# Designing an antibody Fv against a PqqD family peptide chaperone

Target sequence: MPIPPDLMPRRAADLEIRDVPEGFVVYDPARDRLHVLNGSATFVLECCDGATRVDELPALLAAAFRLDANPVAEVDACLERLMTEGLLVDAGASART

Starting Fv: VH: EVQLVQSGAEVKKPGASVKVSCKASGYSFRLYLMYWVRQAPGQGLEWIGEILLFFGRTNFNEKFKSRATLTVDTSTSTAYLELSSLRSEDTAVYYCARFLPMEYWGQGTLVTVSS VL: DIQMTQSPSSLSASVGDRVTITCKASQNNVIFLAWFQQKPGKAPKGLIYSTDILQSGVPSRFSGSGSGTDFTLTISSLQPEDFATYYCQQLDINTLTFGQGTKVEIK

Here is the predicted structure of the unmutated complex.
Amino acid sequence: MPIPPDLMPRRAADLEIRDVPEGFVVYDPARDRLHVLNGSATFVLECCDGATRVDELPALLAAAFRLDANPVAEVDACLERLMTEGLLVDAGASART
Amino acid sequence: EVQLVQSGAEVKKPGASVKVSCKASGYSFRLYLMYWVRQAPGQGLEWIGEILLFFGRTNFNEKFKSRATLTVDTSTSTAYLELSSLRSEDTAVYYCARFLPMEYWGQGTLVTVSS
Amino acid sequence: DIQMTQSPSSLSASVGDRVTITCKASQNNVIFLAWFQQKPGKAPKGLIYSTDILQSGVPSRFSGSGSGTDFTLTISSLQPEDFATYYCQQLDINTLTFGQGTKVEIK
């Protein structure tokens, strides 16, 4: 399902990120889950502050990692996984509890 | 609370080398690119180079490439800039900065090169 | 290498004024554009990244716009704490370049 380009996703509350040799471990205390993410997925997660649009993320990743191509498809797939796992919510959804 | 804490001021003679440290805390050190900038008295900001820690890649402003070395110690989360063959025009405040998504800057290190 | 030219080099303004600062790139290769504020004796502070994204904790009177070679920082209603020097920063594929700075002074 395509993610709207103007959506402004937000990280789930209180995520803890730890650096490990193979990548990064993200602990989600609300769901009591651990996730293993690579560097680019972790960076995308960190960018999602509720004020950054989805269509801005590929350029941010390319800038930060000095990529020579704009990673639109890779970011879209990453966002779908992060949302499916509950690591990202849309900007309005974090207010529901 | 991301913090970048740099080493103290240095006074050097022409021809010497200087090594400035930048200790990072409050974030996953290896995730983010770090870059170095200097500012001569009364002048603007000048990019020296960068290190992308996750990939171990460096990139330099051509002006500095022959004299600048960027290294890291991941066990202490500390980045280093070494600048060799110092000249009086190298007198500046040297900054480390973490690149994107939010930028954080160290407090600066004054390096004075005088005979 | 891309050259970034800021205009003006300095300006005098009163509290409440709308202030506009521009950066012009010598080539249409800019991948990323940010704006920084620097006060005397202090490290630069980020304001705007990726042309128009406001950094957290930065007041909403700051805004960025632009594309291609022409970029603008706007302060909609200048406040006493906004008297500082402002820099743009560009990234192309391999280089990071700052504009020469714009000093904003109280009239």

The target is an HPr-rel-A system PqqD family peptide chaperone from Betaproteobacteria. At the start, VH covers a largely nonpolar surface around target F24, G39, F43 and F65, with salt bridges from VH R30 to target D19 and from VH E50 to target R66. VL lies against the helical stretch containing target E56, L60 and A63 and reaches the following loop.

Every structure here is computed, and every gain, loss or neutral effect is an estimate rather than a measurement. Numbering runs sequentially along each chain, and residues without a VH or VL label belong to the target. The parent sequence is the best design so far, initially the starting Fv.

## 1. VL T51->A

What happens when VL T51, in CDR-L2, becomes alanine?

Prediction: The modelled interface deteriorates sharply. The threonine has no steady contact with the target, yet without it the Fv cannot be placed with confidence. Contacts do not explain this, although the threonine may support the shape of its loop. The parent sequence stays.

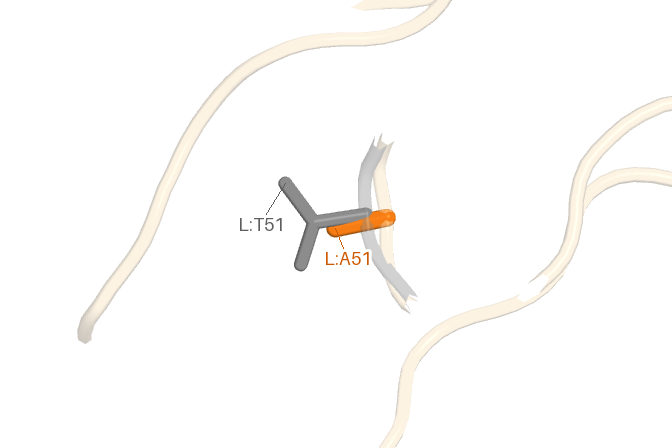
VL T51->A laid onto the parent's pose, with no target residue near enough to draw; close-ups show old side chains in gray, new ones in orange and target residues in blue. The close-ups each come from a single predicted structure, whose polar contacts are dashed; the text follows the consensus of the predictions, so the two can differ.

## 2. VH L31->V

How does valine compare with leucine at this CDR-H1 position?

Prediction: The modelled interface is essentially unchanged. Leucine rests against target F24, G39 and T42, while the shorter valine keeps F24 and T42 and trades G39 for F43. Elsewhere, VH L100 loses F43. The patch seems to accept either aliphatic side chain, and leucine is retained.

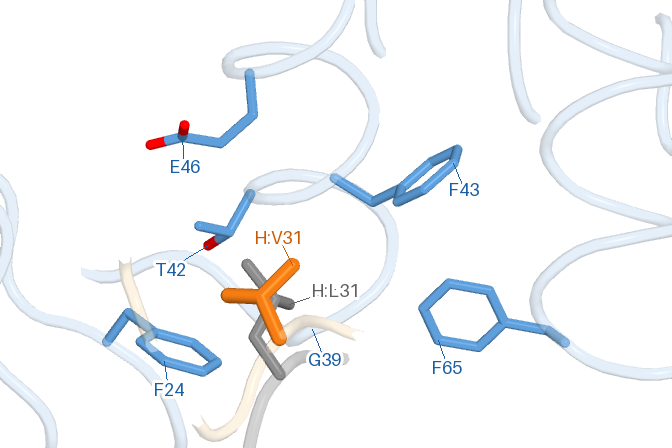
VH L31->V with target F24, G39, T42, F43, E46 and F65.

## 3. VH R30->Y

What does tyrosine do in place of this CDR-H1 arginine?

Prediction: The modelled interface deteriorates. Arginine forms a salt bridge with target D19 and a hydrogen bond to the V20 backbone, whereas tyrosine merely lies against D19. VH L100 also loses target F43. A neutral ring is probably a poor substitute for a positive charge beside the aspartate, and the substitution is dropped.

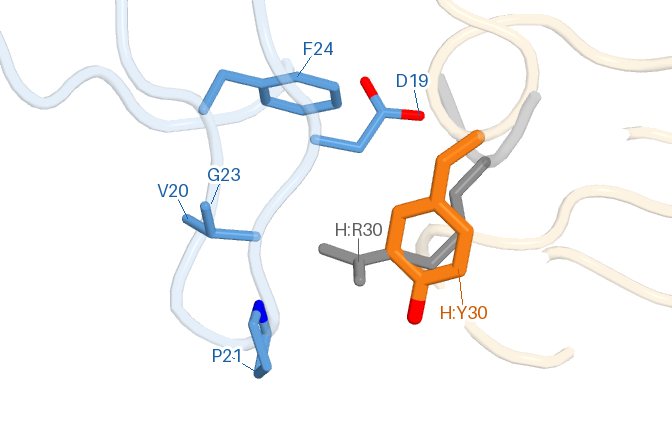
VH R30->Y with target D19, V20, P21, G23 and F24.

## 4. VH P101->K / VL F32->W

What follows from lysine in CDR-H3 together with tryptophan in CDR-L1?

Prediction: Together they improve the modelled interface. The proline sat against target F43 and C47; lysine instead makes a salt bridge with D49 and a hydrogen bond to T52. The larger ring of VL W32 keeps target A63 and adds L60. A potentially repulsive approach between VL D52 and target E56 also disappears.

Charge pairing and broader nonpolar coverage could both help, but their shares cannot be separated. This design becomes the parent sequence.

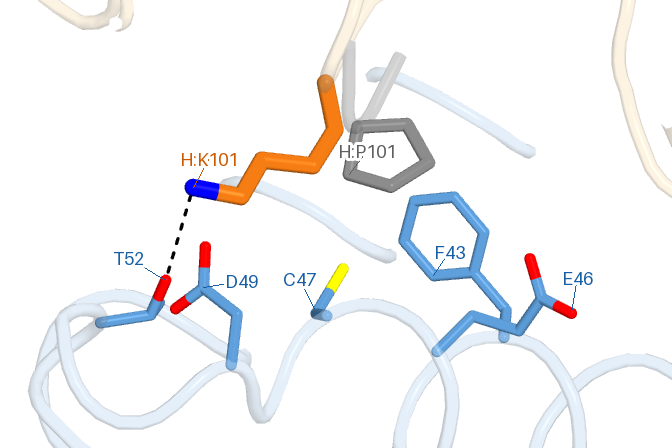
VH P101->K with target F43, E46, C47, D49 and T52.

## 5. VH R30->K / VH L33->F / VL I53->L

How do these substitutions in CDR-H1 and CDR-L2 fare together?

Prediction: The result is an improved modelled interface. In the parent, VH R30 hydrogen-bonds to the backbone of target V20 and G23; lysine keeps the V20 bond and lies against D19. VH F33 touches target R66, as leucine did, and VL L53 preserves the contact with target E56.

Elsewhere, VH K101 switches its salt bridge from target D49 to E56 and bonds to the A51 backbone. VL I31 gains target R66, while VH F99 loses target A63 and A64. No single substitution can be credited, and all are carried forward.

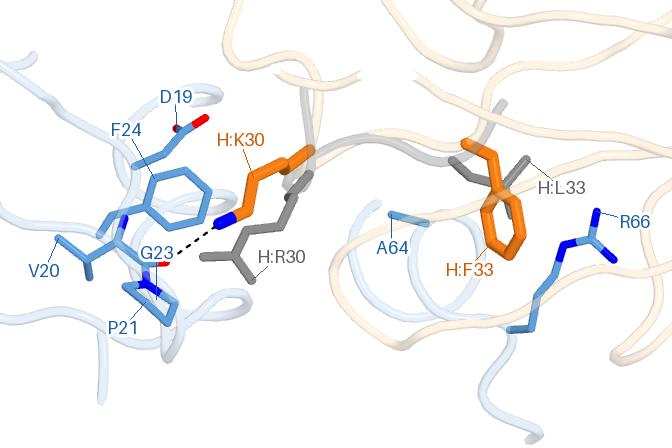
VH R30->K / VH L33->F with target D19, V20, P21, G23, F24, A64 and R66.

## 6. VH Y35->R

What is the effect of arginine at this CDR-H1 position?

Prediction: The modelled interface holds roughly steady. Tyrosine only grazes target R66, and arginine puts a like charge near it. VH F33 shifts from R66 to A64, and target E46 loses hydrogen bonds from VH S28 and VH Y32 while gaining contact with VH L31. These changes do not explain why the charge is tolerated. Tyrosine stays.

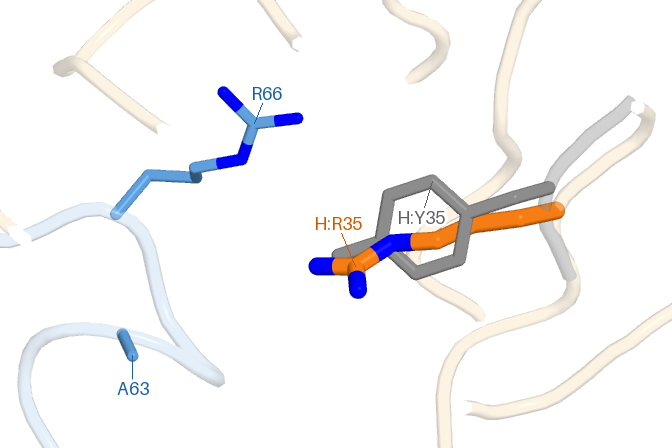
VH Y35->R with target A63 and R66.

## 7. VH S28->L / VH L100->W / VL W32->F

What comes of changing CDR-H1, CDR-H3 and CDR-L1 at once?

Prediction: This combination makes the modelled interface deteriorate. VH L28 replaces serine's hydrogen bond to target E46 with packing against I17 and E46. VH W100 keeps target A63 and A64 and adds a bond to the A63 backbone, while VL F32 touches target A59, L60 and A63, as tryptophan did.

Despite some gains elsewhere, VH F33 and VL I31 lose target R66, and VH K101 loses its bond to target A51. The responsible substitution cannot be identified from this design, and the parent sequence stands.

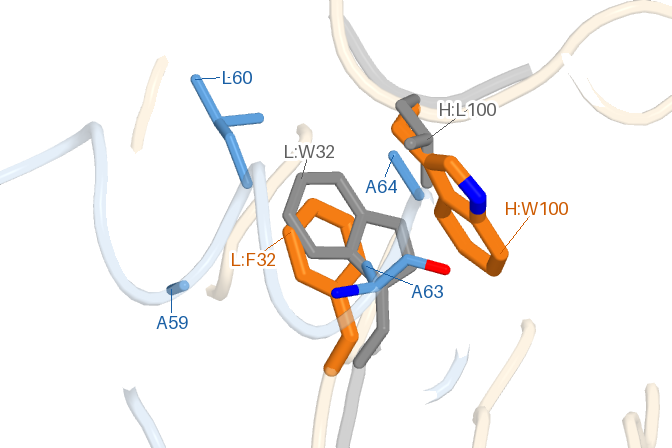
VH L100->W / VL W32->F with target A59, L60, A63 and A64.

## 8. VH R57->W / VL Y49->Q

How does the Fv respond to tryptophan in CDR-H2 and glutamine in the VL framework?

Prediction: The modelled interface deteriorates severely. VH R57 hydrogen-bonds to the target F65 backbone and lies along R66, while VL Y49 both bonds to and rests against target E56. Neither replacement keeps steady contact, and VH K101 also loses its E56 salt bridge and A51 bond. Losing polar anchors on both chains is a plausible cause, though the blame cannot be divided. Neither substitution is kept.

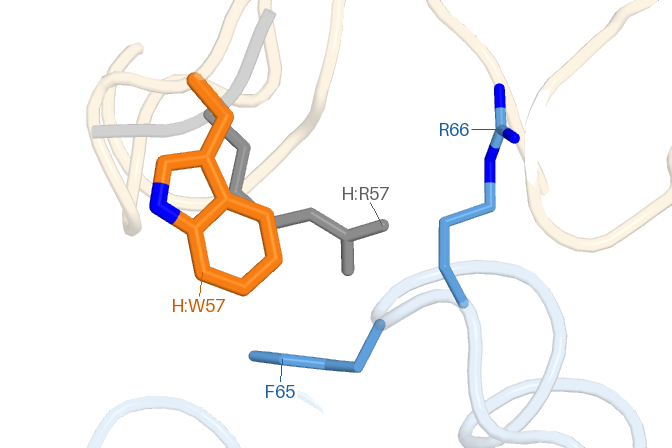
VH R57->W with target F65 and R66.

## 9. VL Y49->S

What happens with serine alone at this framework position?

Prediction: The modelled interface deteriorates, and the Fv adopts a different pose. Serine retains a hydroxyl but has no steady target contact, so tyrosine's hydrogen bond and packing against target E56 are lost. Since glutamine also failed to hold that contact, the ring's reach and flat surface probably matter. Tyrosine is retained.

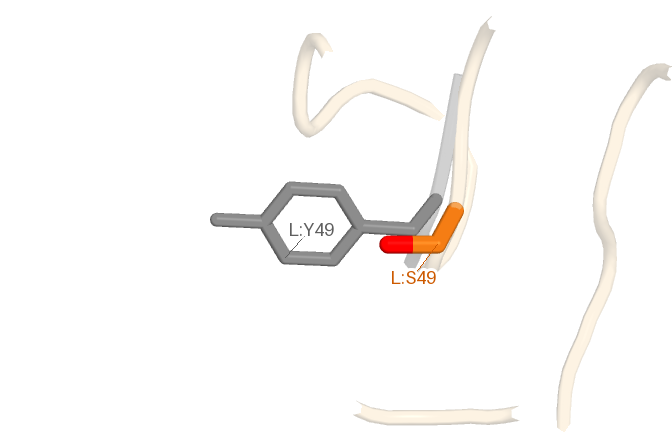
VL Y49->S with the old binder laid onto the new pose and no target residue near enough to draw.

## 10. VH S28->L

What does this CDR-H1 substitution from design 7 do on its own?

Prediction: Alone, it improves the modelled interface. Leucine gives up serine's hydrogen bond to target E46 and settles against I17, F24 and E46. VH K30 gains a salt bridge with target D19, although VH Y32 loses its own bond to E46.

Covering the nonpolar I17 and F24 appears to be worth more than those hydrogen bonds. The loss in design 7 therefore probably involves the accompanying substitutions. This design becomes the parent sequence.

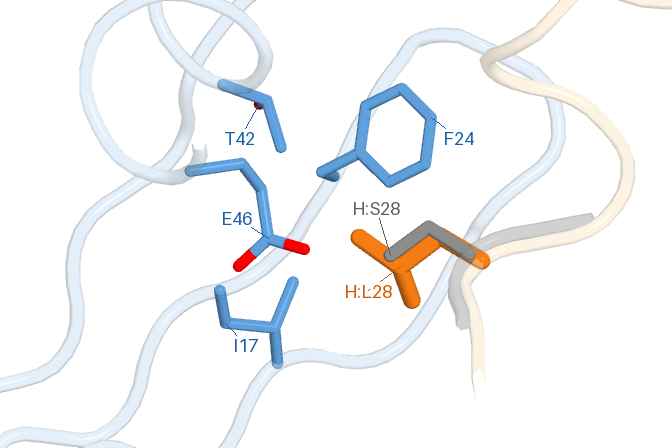
VH S28->L with target I17, F24, T42 and E46.

## 11. VH L28->P / VH F33->L / VL N94->V

How do these changes to CDR-H1 and CDR-L3 combine?

Prediction: A large deterioration of the modelled interface follows. VH P28 keeps target I17 and E46 but loses F24, and VH L33 keeps target R66 but loses A64. VL N94 only brushed target R66, and valine has no steady contact.

VH F99 regains target A63 and A64, but VH K101 loses target A51 and E56, and VL W32 loses target A59. Proline may also constrain CDR-H1, though its effect is not isolated. All these substitutions are discarded.

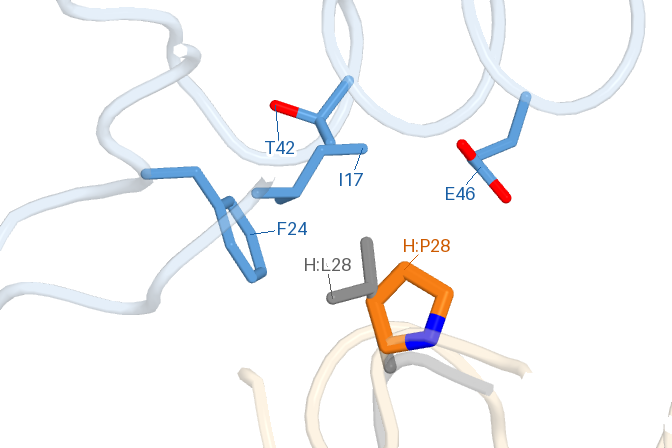
VH L28->P with target I17, F24, T42 and E46.

## 12. VL I93->V

What does shortening this CDR-L3 side chain do?

Prediction: Little changes in the modelled interface. Isoleucine touches target R66 and D68, while valine keeps only D68. The extra reach to R66 seems dispensable, perhaps because other Fv residues surround it. Isoleucine stays.

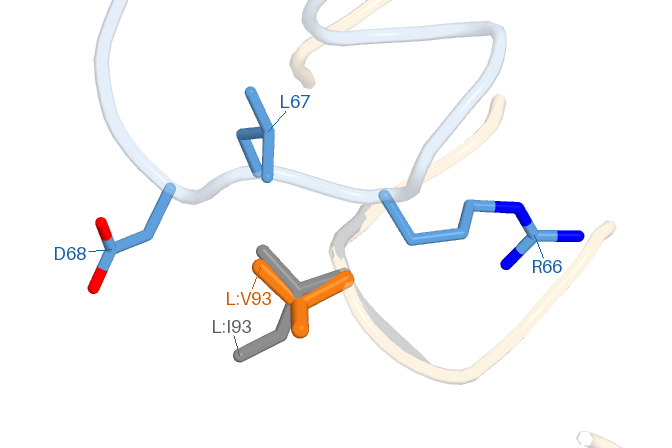
VL I93->V with target R66, L67 and D68.

## 13. VH T58->K

What is the effect of lysine at this CDR-H2 position?

Prediction: The modelled interface neither improves nor deteriorates appreciably. Neither threonine nor lysine makes steady contact with the target, so the new charge apparently has no partner. The parent sequence is kept.

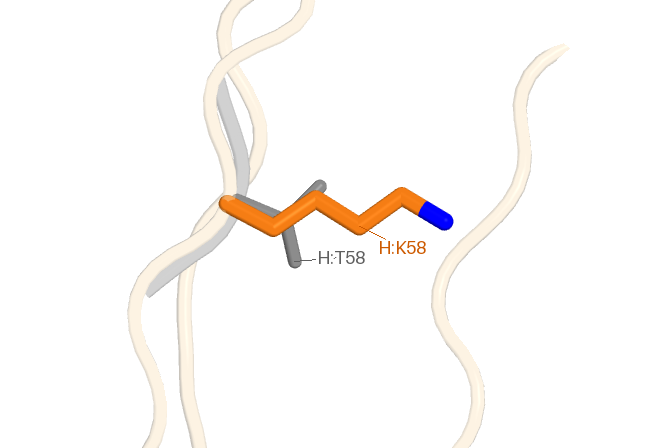
VH T58->K, with no target residue near enough to draw.

## 14. VH F33->Y

What does adding a hydroxyl to this CDR-H1 ring do?

Prediction: It leaves the modelled interface about level. Both rings lie against target A64 and R66, and VH L31 gains target F65. The hydroxyl finds no hydrogen bond to the target, which suggests that the shared ring does the work. Phenylalanine remains.

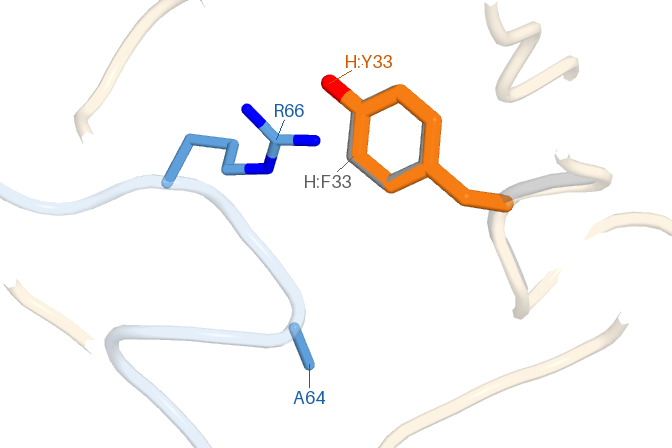
VH F33->Y with target A64 and R66.

## 15. VH Y32->L

How does leucine compare with tyrosine here in CDR-H1?

Prediction: The modelled interface is much the same. Tyrosine touches target F43, while leucine reaches F24, T42 and E46 as well. Although some neighbours gain contacts, VH L28 loses target F24 and E46, and VH L31 loses F24. Leucine seems largely to take over surface that was already covered, and it is not adopted.

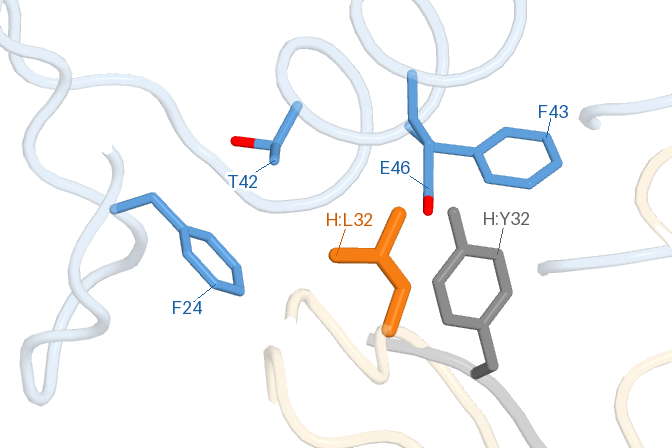
VH Y32->L with target F24, T42, F43 and E46.

## 16. VL D92->L

What happens when this CDR-L3 aspartate becomes leucine?

Prediction: The substitution causes the modelled interface to deteriorate. VL D92 takes part in a backbone hydrogen bond with target R66, whereas leucine makes only glancing contact. The backbone bond between VL T95 and R66 also vanishes. Aspartate may hold the loop in a shape that allows these bonds, and it is retained.

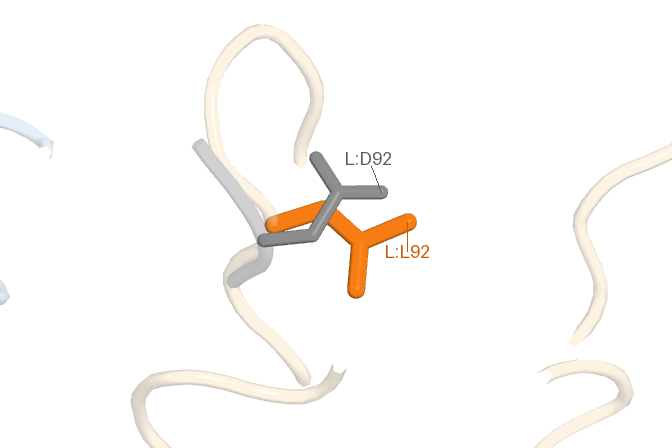
VL D92->L, with no target residue near enough to draw.

## What does this target want from a binder?

The best sequence overall is design 10, which carries VH S28->L / VH R30->K / VH L33->F / VH P101->K / VL F32->W / VL I53->L. Its modelled interface is greatly improved over the start and is predicted with confidence.

Final Fv: VH: EVQLVQSGAEVKKPGASVKVSCKASGYLFKLYFMYWVRQAPGQGLEWIGEILLFFGRTNFNEKFKSRATLTVDTSTSTAYLELSSLRSEDTAVYYCARFLKMEYWGQGTLVTVSS VL: DIQMTQSPSSLSASVGDRVTITCKASQNNVIWLAWFQQKPGKAPKGLIYSTDLLQSGVPSRFSGSGSGTDFTLTISSLQPEDFATYYCQQLDINTLTFGQGTKVEIK

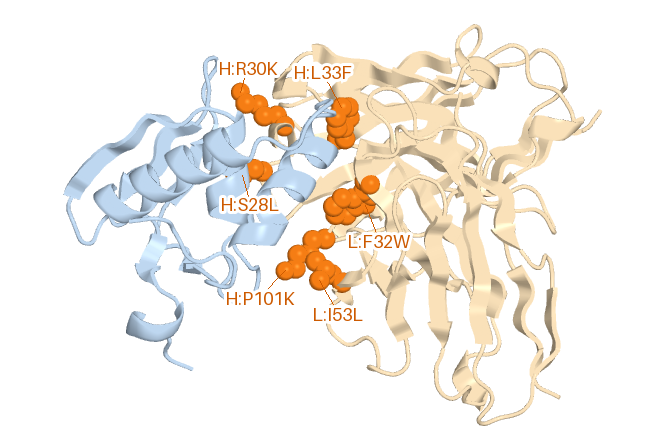
The final complex, with the target in pale blue, the binder in pale orange and side chains that differ from the start as orange spheres.

The predictions favor nonpolar coverage of target I17, F24 and F43. Leucine at VH 28 is the only gain traced to a single substitution, and VH 31 accepts leucine or valine. VH L52, VH F54 and VH F55 extend the coverage across target G39 and F65, though they are untested. Along the helix from target A59 to A64, the best design uses VL W32 and VH L100.

Around these surfaces, the predictions favor positive side chains facing acidic ones: VH 30 near target D19 and VH K101 near target E56, which VL Y49 also holds. Target R66 is met by the negative VH E50, an aromatic ring at VH 33, VH R57 and backbone bonds from CDR-L3.

The predictions argue against tyrosine at VH 30, serine at VL 49, leucine at VL 92 and alanine at VL 51, even though that last position has no steady target contact. They also disfavor the combinations in designs 7, 8 and 11, and offer no reward for an unpaired charge or for covering surface that neighbouring residues already occupy.